Target, an acyl-CoA thioesterase from a Candidatus Lokiarchaeota archaeon: MSDLKDNFVKRLLSVKDSIKVKVRFDDTDAMGVVHFKNYLIYLDDGFVAFMNQIENPVEIAVVKEGIVFPVKKIDIVYENFAKFGDYIIVNTQIKEVGKSSITFLHQMYRKSDNALLAKVECIRLIMNLQTKELLNAQKFLTKYV

Starting design, a 66-residue minibinder: MKLLKEVEKNGIKARIYEEDNGYLSVFIEPPDGSIYRERFPESNPEFSSRFKNLEDLADAFIKEFS

Predicted complex (target, then binder):
């Protein structure tokens, strides 16, 4: 039982997800350049998509189970900015599973020329919304295994 | 790293540093205790043309978390 769950978590470290997001008009300033804040939305989209890929949907956790994922820390390095009309490729993977946290890596590329836009490290906690109790990350990630 | 500007508004702290490698590093600390570091190359005209000064840059990041 525990060996199946341990192996599953180890395999998660090699899982990669990729999504394509369209830069919306509302994402941009008057010059058509994406505001810094909207890269946080794109990384959230990557997080949700990754959790769907491993069949542990964020929607079910939030809506049905009262589990939330507050940000503990985000580190972003921007190399280029996207503009209105761009598509952004958001790649997501897990870097590390802590006791009550998951560290995600996101890499964002402009689809038209593959230019690197941003590299992101995001540490999310796993928390019961009602009790504010931190939950064990391995148990959360393996709850359907 | 050299501290260039520090602004606090509405309980959100923003600190802007100049890195030795030509990047700016902006630390944002909202009231909930989370920590955000956002870094970008100072020499890229699209970054430098978007802000009139460092206070404007800090205010933009603080507004993001308001």
């Amino acid at each position: 039982m525990s060996d199946l769950k341990d192996n599953f978590v180890k395999r998660l470290l090699s899982v990669k997800d990729s999504i394509k997001v369209k830069v919306r008009f509302d994402d941009t300033d008057a010059m058509g350049v994406v505001h810094f804040k909207n890269y946080l939305i794109y990384l959230d989209d990557g997080f949700v998509a990754f959790m769907n890929q491993i069949e542990n949907p964020v929607e079910i956790a939030v809506v049905k189970e009262g589990i939330v994922f507050p940000v503990k820390k985000i580190d972003i390095v921007y190399e280029n900015f996207a503009k209105f009309g761009d598509y952004i490729i958001v790649n997501t993977q897990i870097k590390e599973v802590g006791k009550s946290s998951i560290t995600f890596l996101h890499q964002m590329y402009r689809k038209s020329d593959n230019a690197l836009l941003a590299k992101v490290e995001c540490i999310r906690l796993i928390m019961n919304l009602q009790t504010k109790e931190l939950l064990n990350a391995q148990k959360f990630l393996t709850k359907y295994v | 790293m050299k501290l260039l500007k520090e602004v606090e508004k509405n309980g959100i702290k923003a600190r802007i540093y100049e890195e030795d490698n030509g990047y700016l590093s902006v630390f944002i600390e909202p009231p909930d205790g989370s920590i955000y570091r956002e870094r970008f190359p100072e020499s890229n005209p699209e970054f430098s043309s978007r802000f009139k000064n460092l206070e404007d840059l800090a205010d933009a990041f603080i507004k993001e978390f308001s």

The site centers on a target strand running from Lys72 to Tyr78. The binder's fourth strand lies alongside it, with Ile35, Arg37 and Arg39 making backbone hydrogen bonds. The binder's first helix meets the target loop around Phe81, and its second faces a target helix carrying Phe36, Lys37 and Leu40.

All structures and effects on binding here are computed, and none has been tested experimentally. Each step mutates the best design so far and is compared with it.

## Step 1: The pairing strand

What does p.Tyr36Phe + p.Glu38Tyr + p.Arg39Asp do to the fourth strand?

Prediction: The variant underperforms in silico and is dropped. Originally, binder Tyr36 rests against target Val71 and Ile74, Glu38 hydrogen-bonds to target Tyr78, and Arg39 lies against target Val77. The mutant cannot be placed reliably, so its contacts are unknown and no single mutation can be blamed.

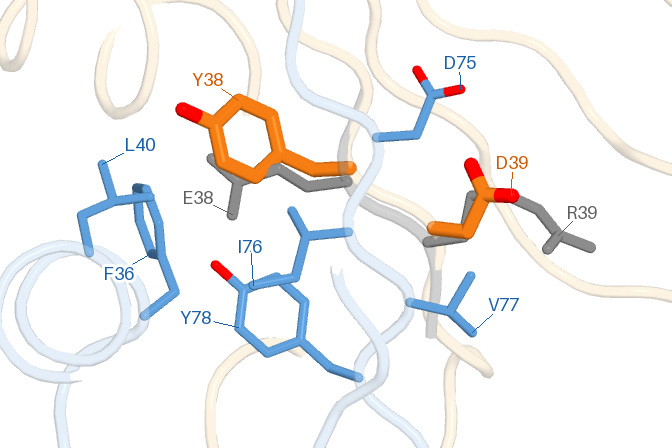
Binder mutations p.Arg39Asp + p.Glu38Tyr near target Asp75, Val77 and Tyr78, with old side chains in gray, new ones in orange and target residues in blue. The close-ups each come from a single predicted structure, whose polar contacts are dashed; the description keeps to bonds found in a majority of the models.

## Step 2: Glutamine at 50

How does p.Arg50Gln fare in the first helix?

Prediction: It performs about the same in silico and is not kept. Glutamine gives up arginine's salt bridge to target Asp29 but still leans on target Phe81, suggesting that this charge pair is dispensable.

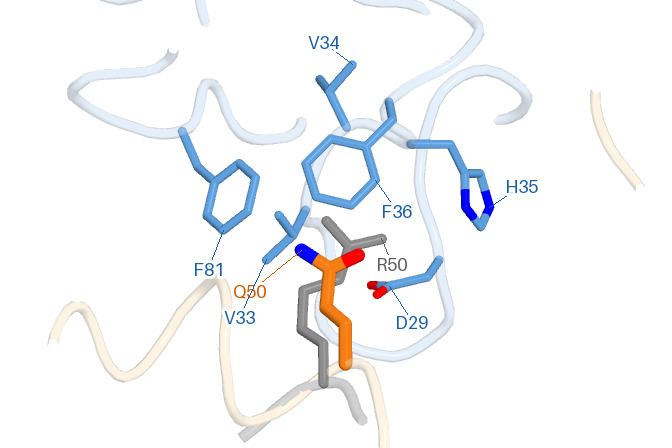
The p.Arg50Gln site with target Asp29 and Phe81.

## Step 3: Tyrosine at 50

What about p.Arg50Tyr at the same position?

Prediction: This one outperforms the starting design in silico and is carried forward. Tyrosine also loses the salt bridge and keeps the contact with target Phe81, where an aromatic ring may be a better partner. Nearby, binder Glu46 trades its salt bridge with target Lys83 for a hydrogen bond to the Phe81 backbone.

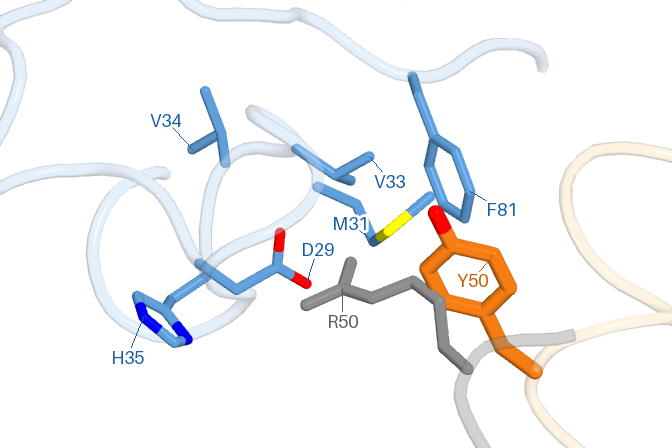
The p.Arg50Tyr site with target Asp29, Val33 and Phe81.

## Step 4: Three aromatic positions

What follows from p.Tyr36Leu + p.Phe40Ile + p.Phe47Tyr?

Prediction: The trio underperforms by a wide margin in silico and is discarded. Beforehand, binder Tyr36 touches target Leu40, Val71 and Ile74, binder Phe40 touches target Phe36 and Tyr78, and binder Phe47 covers target Tyr78 through Phe81. No trustworthy binding geometry emerges afterward, perhaps because so much hydrophobic surface is reshaped at once.

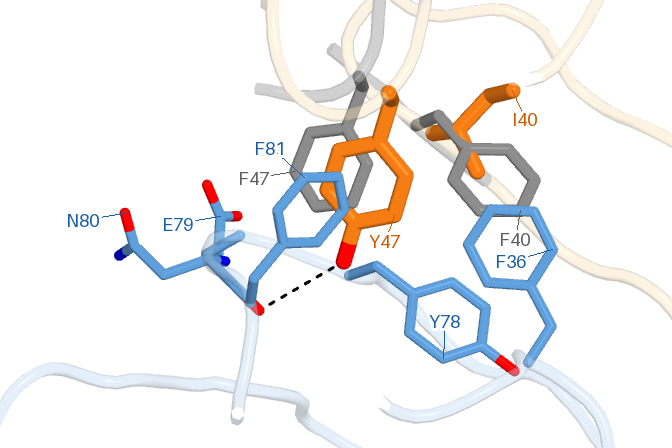
Binder mutations p.Phe47Tyr + p.Phe40Ile beside target Phe36, Tyr78 and Phe81.

## Step 5: A shorter acid

Does p.Glu46Asp suit the first helix?

Prediction: It underperforms in silico, so Glu46 stays. Aspartate still touches target Phe81 but loses the hydrogen bond to its backbone, plausibly because it is one carbon shorter. Binder Phe47 also loses contact with target Glu79.

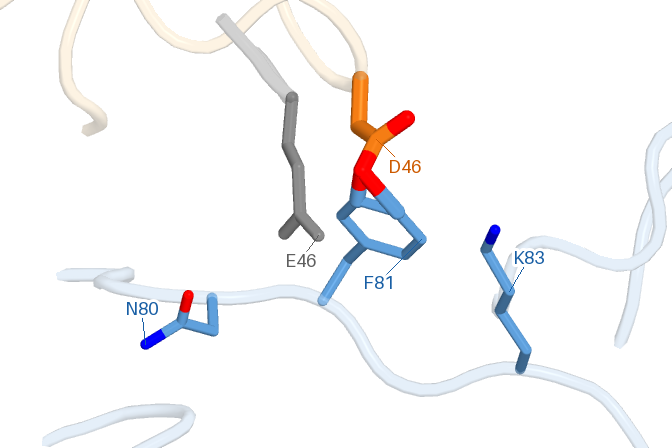
The p.Glu46Asp site with target Asn80, Phe81 and Lys83.

## Step 6: Loop, strand and helix

How does the binder respond to p.Ser34Val + p.Glu38Asp + p.Tyr50Lys?

Prediction: It underperforms heavily in silico, and the set is dropped. The mutations alter the loop contact with target Val71, shorten the strand residue that hydrogen-bonds to target Tyr78, and remove the helix's ring beside target Phe81. The resulting placement is too uncertain to show which matters.

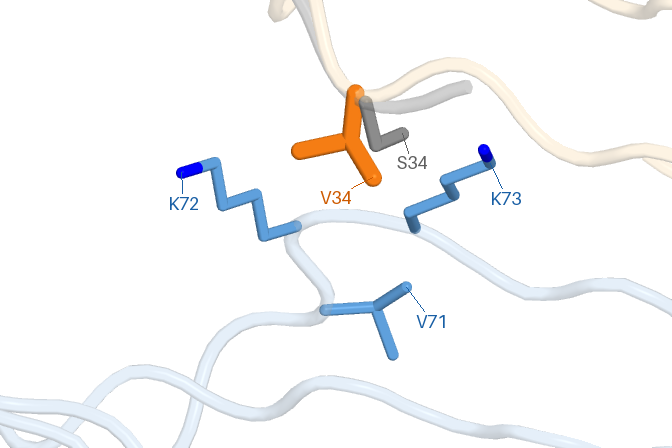
The p.Ser34Val variant laid onto the earlier design's pose, near target Val71, Lys72 and Lys73.

## Step 7: The strand's end

What does p.Pro41Lys change at the end of the fourth strand?

Prediction: Performance in silico is essentially unchanged, and proline stays. Proline only grazes target Tyr78 and Glu79, and lysine only grazes Tyr78, with its charge finding no partner.

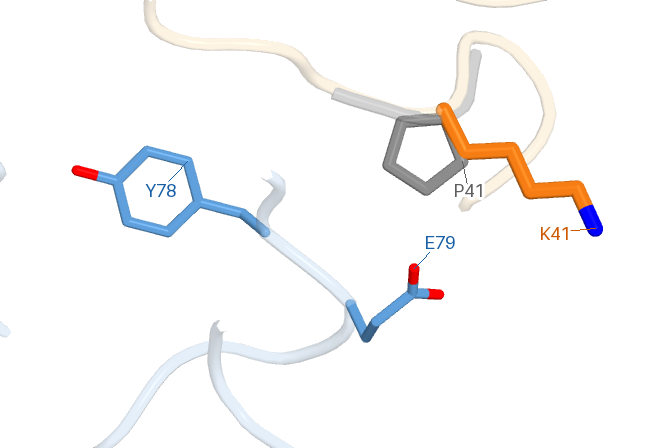
The p.Pro41Lys site with target Tyr78 and Glu79.

## Step 8: Isoleucine at 36

How does p.Tyr36Ile fit the fourth strand?

Prediction: The mutant underperforms in silico and is set aside. Tyrosine reaches target Leu40, Val71 and Ile74, whereas isoleucine reaches only Ile74. In this background, the smaller side chain probably leaves too much of that hydrophobic patch uncovered.

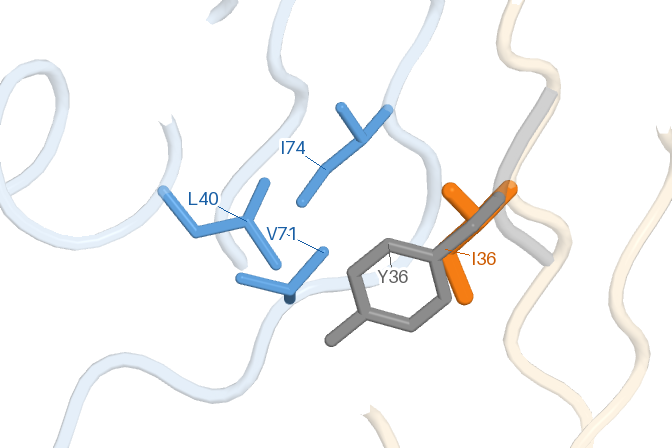
The p.Tyr36Ile site with target Leu40, Val71 and Ile74.

## Step 9: Histidine at 38

What happens with p.Glu38His, midway along the same strand?

Prediction: Histidine outperforms glutamate in silico and joins the best design so far. Both rest against target Tyr78 and hydrogen-bond to it, so those contacts don't explain the gain. A largely neutral ring may suit the aromatic surroundings better than an acid. Binder Glu46 also regains its salt bridge to target Lys83.

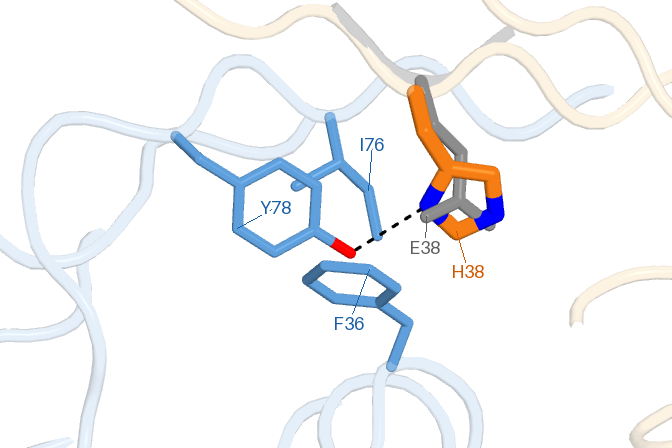
The p.Glu38His site with target Phe36, Ile76 and Tyr78.

## Step 10: Three polar side chains

Where does p.Tyr23Phe + p.Asn44Pro + p.Glu64Val lead?

Prediction: The combination underperforms in silico and is not kept. Binder Tyr23, in the third strand, and Asn44, in a loop, both lose hydrogen bonds to target Glu79. In the second helix, Val64 touches target Phe36 and Lys37 but cannot make glutamate's bond to the Lys37 backbone. Any of these losses could contribute.

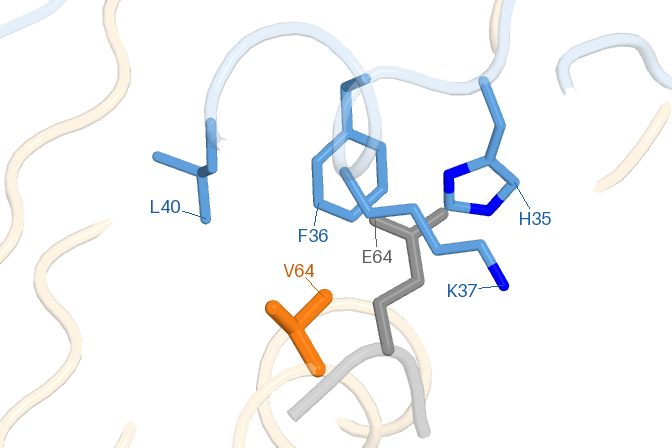
The p.Glu64Val site with target Phe36, Lys37 and Leu40.

## Step 11: Histidine at 60

What does p.Ala60His do in the second helix?

Prediction: The variant holds level in silico, and alanine stays. Histidine reaches target Phe36, where alanine has no lasting contact, but the extra touch brings no clear predicted benefit.

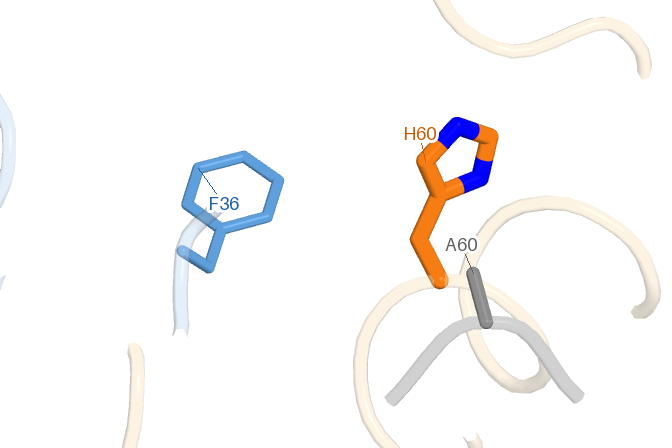
The p.Ala60His site with target Phe36.

## Step 12: Trading polar and nonpolar

How does p.Ile35Glu + p.His38Leu + p.Glu64Val compare?

Prediction: It roughly ties the best design so far in silico and is left behind. Binder Glu35 keeps the bonds to target Lys72 and Ile74, which need only its backbone. Binder Leu38 loses the hydrogen bond to target Tyr78 but nestles against Ile76 and Tyr78. Binder Val64 again swaps a hydrogen bond for contact with target Phe36. Gains and losses may cancel.

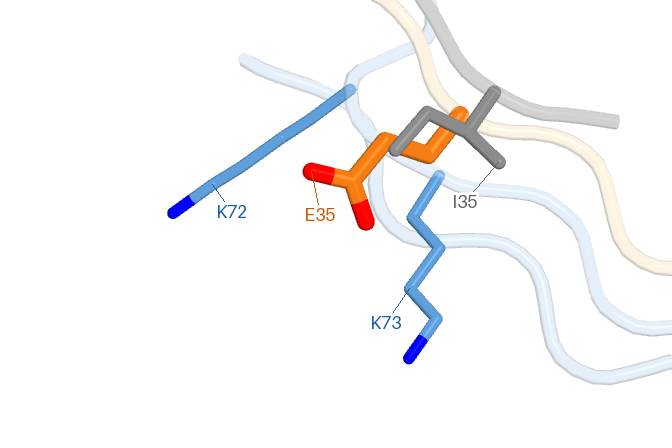
The p.Ile35Glu site with target Lys72 and Lys73.

## Step 13: Strand and second helix

What comes of p.Tyr36Ile + p.Lys63Arg + p.Phe65Tyr?

Prediction: Together they outperform the best design so far in silico, and all three are kept. Binder Ile36 again touches only target Ile74, and position 63 stays off the target. Binder Tyr65 settles against target Lys37 and Leu40, whereas phenylalanine only brushed Leu40. It may compensate for the smaller residue at 36, though no variant isolates that effect.

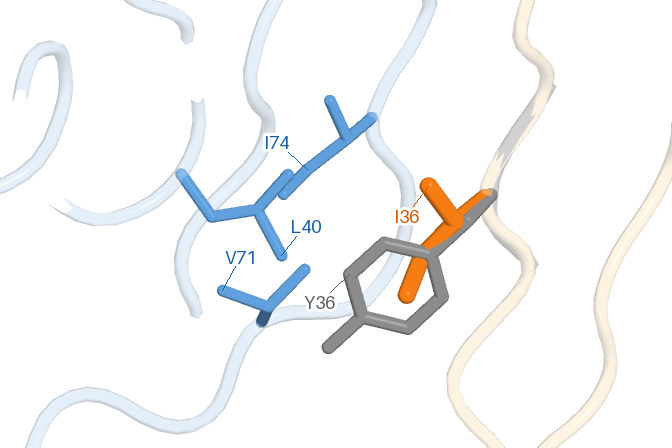
The p.Tyr36Ile site with target Leu40, Val71 and Ile74.

## Step 14: Away from the interface

What is the effect of p.Glu19Leu + p.Glu42Lys + p.Ile62Leu?

Prediction: This set outperforms in silico and is carried forward. The positions lie in the second strand, a loop and the second helix, and none steadily touches the target before or after. Elsewhere, binder Arg39 gains a salt bridge to target Asp75, and binder His38 reaches target Ile76. The effect may be indirect, through the binder's shape or charge.

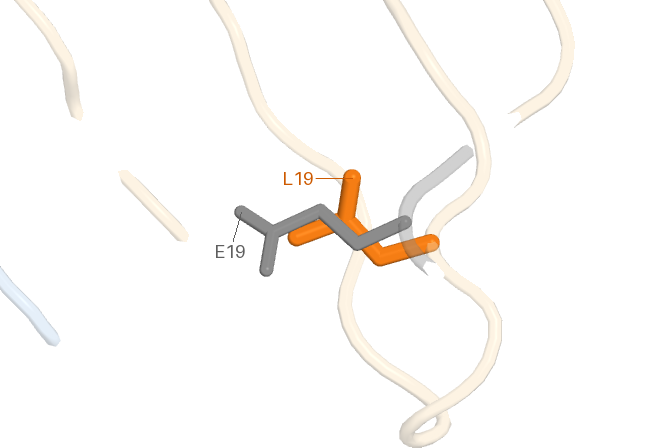
The p.Glu19Leu site, with no target residue close enough to draw.

## Step 15: Position 60 again

How does p.Ala60His behave in this background?

Prediction: Here it underperforms in silico and is dropped. Binder Ala60 now touches target Phe36, while histidine makes no stable contact. Binder His38 also loses target Ile76, hinting that the bulkier residue shifts the fit.

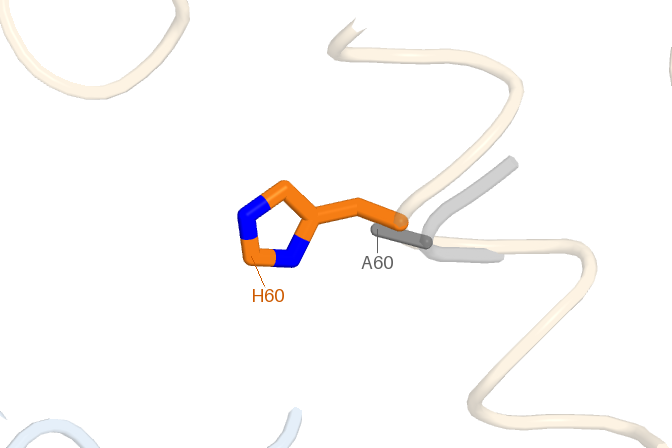
The p.Ala60His site with the old binder laid onto the new pose, and no target residue close enough to draw.

## Step 16: Tryptophan at 23

What does p.Tyr23Trp do in the third strand?

Prediction: Tryptophan underperforms sharply in silico, so tyrosine stays. The new ring still touches target Val77 but loses both the packing and the hydrogen bond with target Glu79. Phenylalanine lost that bond too in step 10, suggesting that tyrosine's hydroxyl matters.

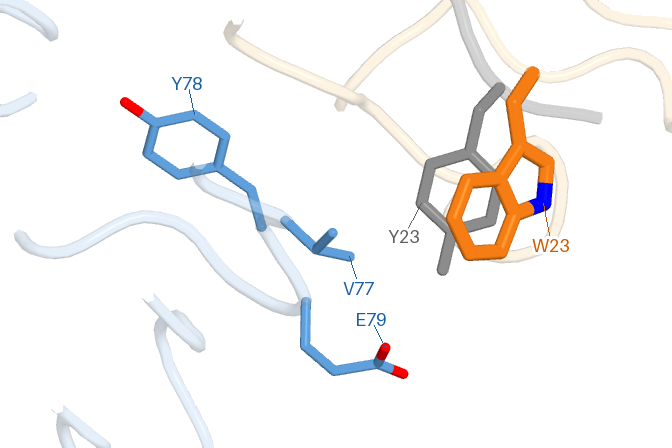
The p.Tyr23Trp site with target Val77, Tyr78 and Glu79.

## Step 17: Position 46 again

How does p.Glu46Asp fare now?

Prediction: The two acids perform comparably in silico, and glutamate stays. Unlike in step 5, aspartate keeps the hydrogen bond to the backbone of target Phe81, and it also touches that residue. The bond may matter more than which acid supplies it.

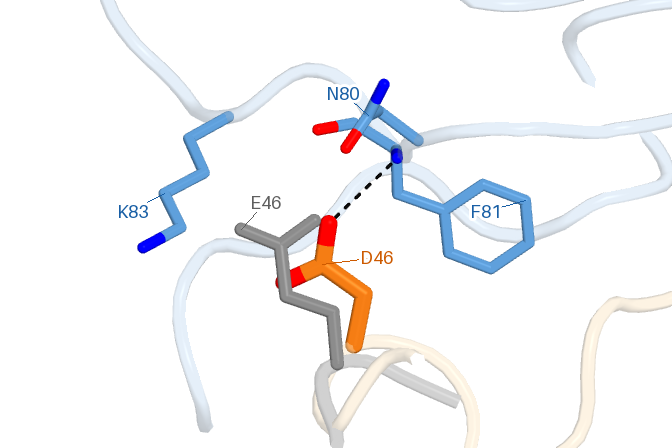
The p.Glu46Asp site with target Asn80, Phe81 and Lys83.

## Step 18: A longer acid

Does p.Asp59Glu make a difference in the second helix?

Prediction: There is no appreciable change in silico, and it is not adopted. The charge is the same, and neither side chain holds a contact with the target.

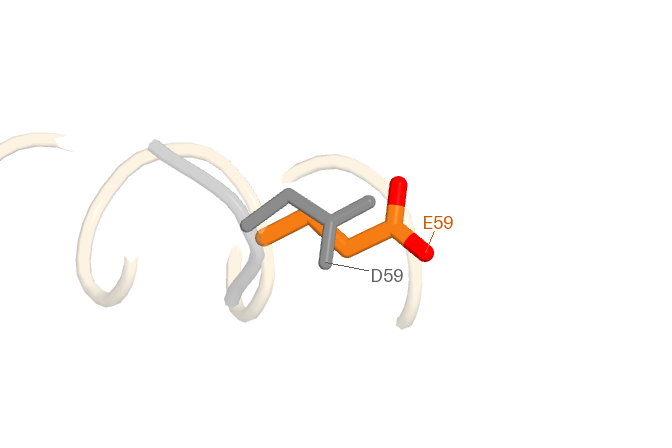
The p.Asp59Glu site, with no target residue close enough to draw.

## What this target wants

The best design comes from step 14 and carries p.Glu19Leu + p.Tyr36Ile + p.Glu38His + p.Glu42Lys + p.Arg50Tyr + p.Ile62Leu + p.Lys63Arg + p.Phe65Tyr. It far outperforms the start in silico, and its interface is modeled with confidence.

Final sequence: MKLLKEVEKNGIKARIYELDNGYLSVFIEPPDGSIIRHRFPKSNPEFSSYFKNLEDLADAFLREYS

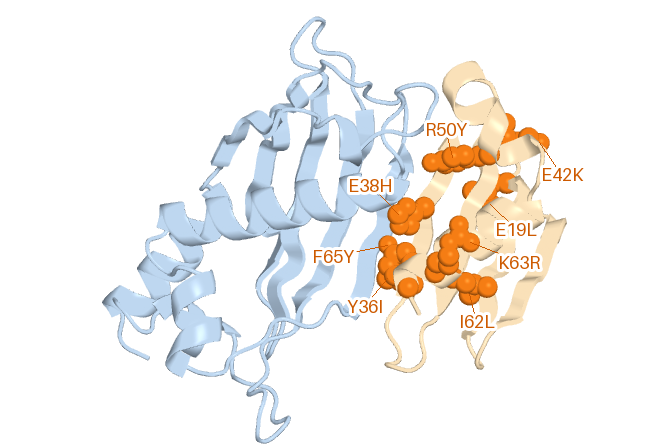
The final complex, with the target in pale blue, the binder in pale orange and side chains that differ from the start as orange spheres.

The predictions favor a binder strand paired with the target's through the backbone at positions 35, 37 and 39, with Arg37 and Arg39 meeting target Asp75. They prefer histidine to glutamate at binder position 38, and a hydrophobic residue at 36, where isoleucine is favored only alongside other mutations.

Around that strand, the favored design is rich in aromatics. Binder Phe40, Phe47 and Tyr50 cover target Tyr78 and Phe81, while Phe61 and Tyr65 meet target Phe36 and Leu40. The models also favor Tyr23 hydrogen-bonding to target Glu79, and an acid at binder position 46 that reaches the target Phe81 backbone.

They argue against tryptophan at binder position 23, histidine in place of a snug Ala60, and reshaping several contacts with target Tyr78 and Phe81 at once. Because the same mutation can fare differently as its neighbors change, each preference is best checked in the design at hand.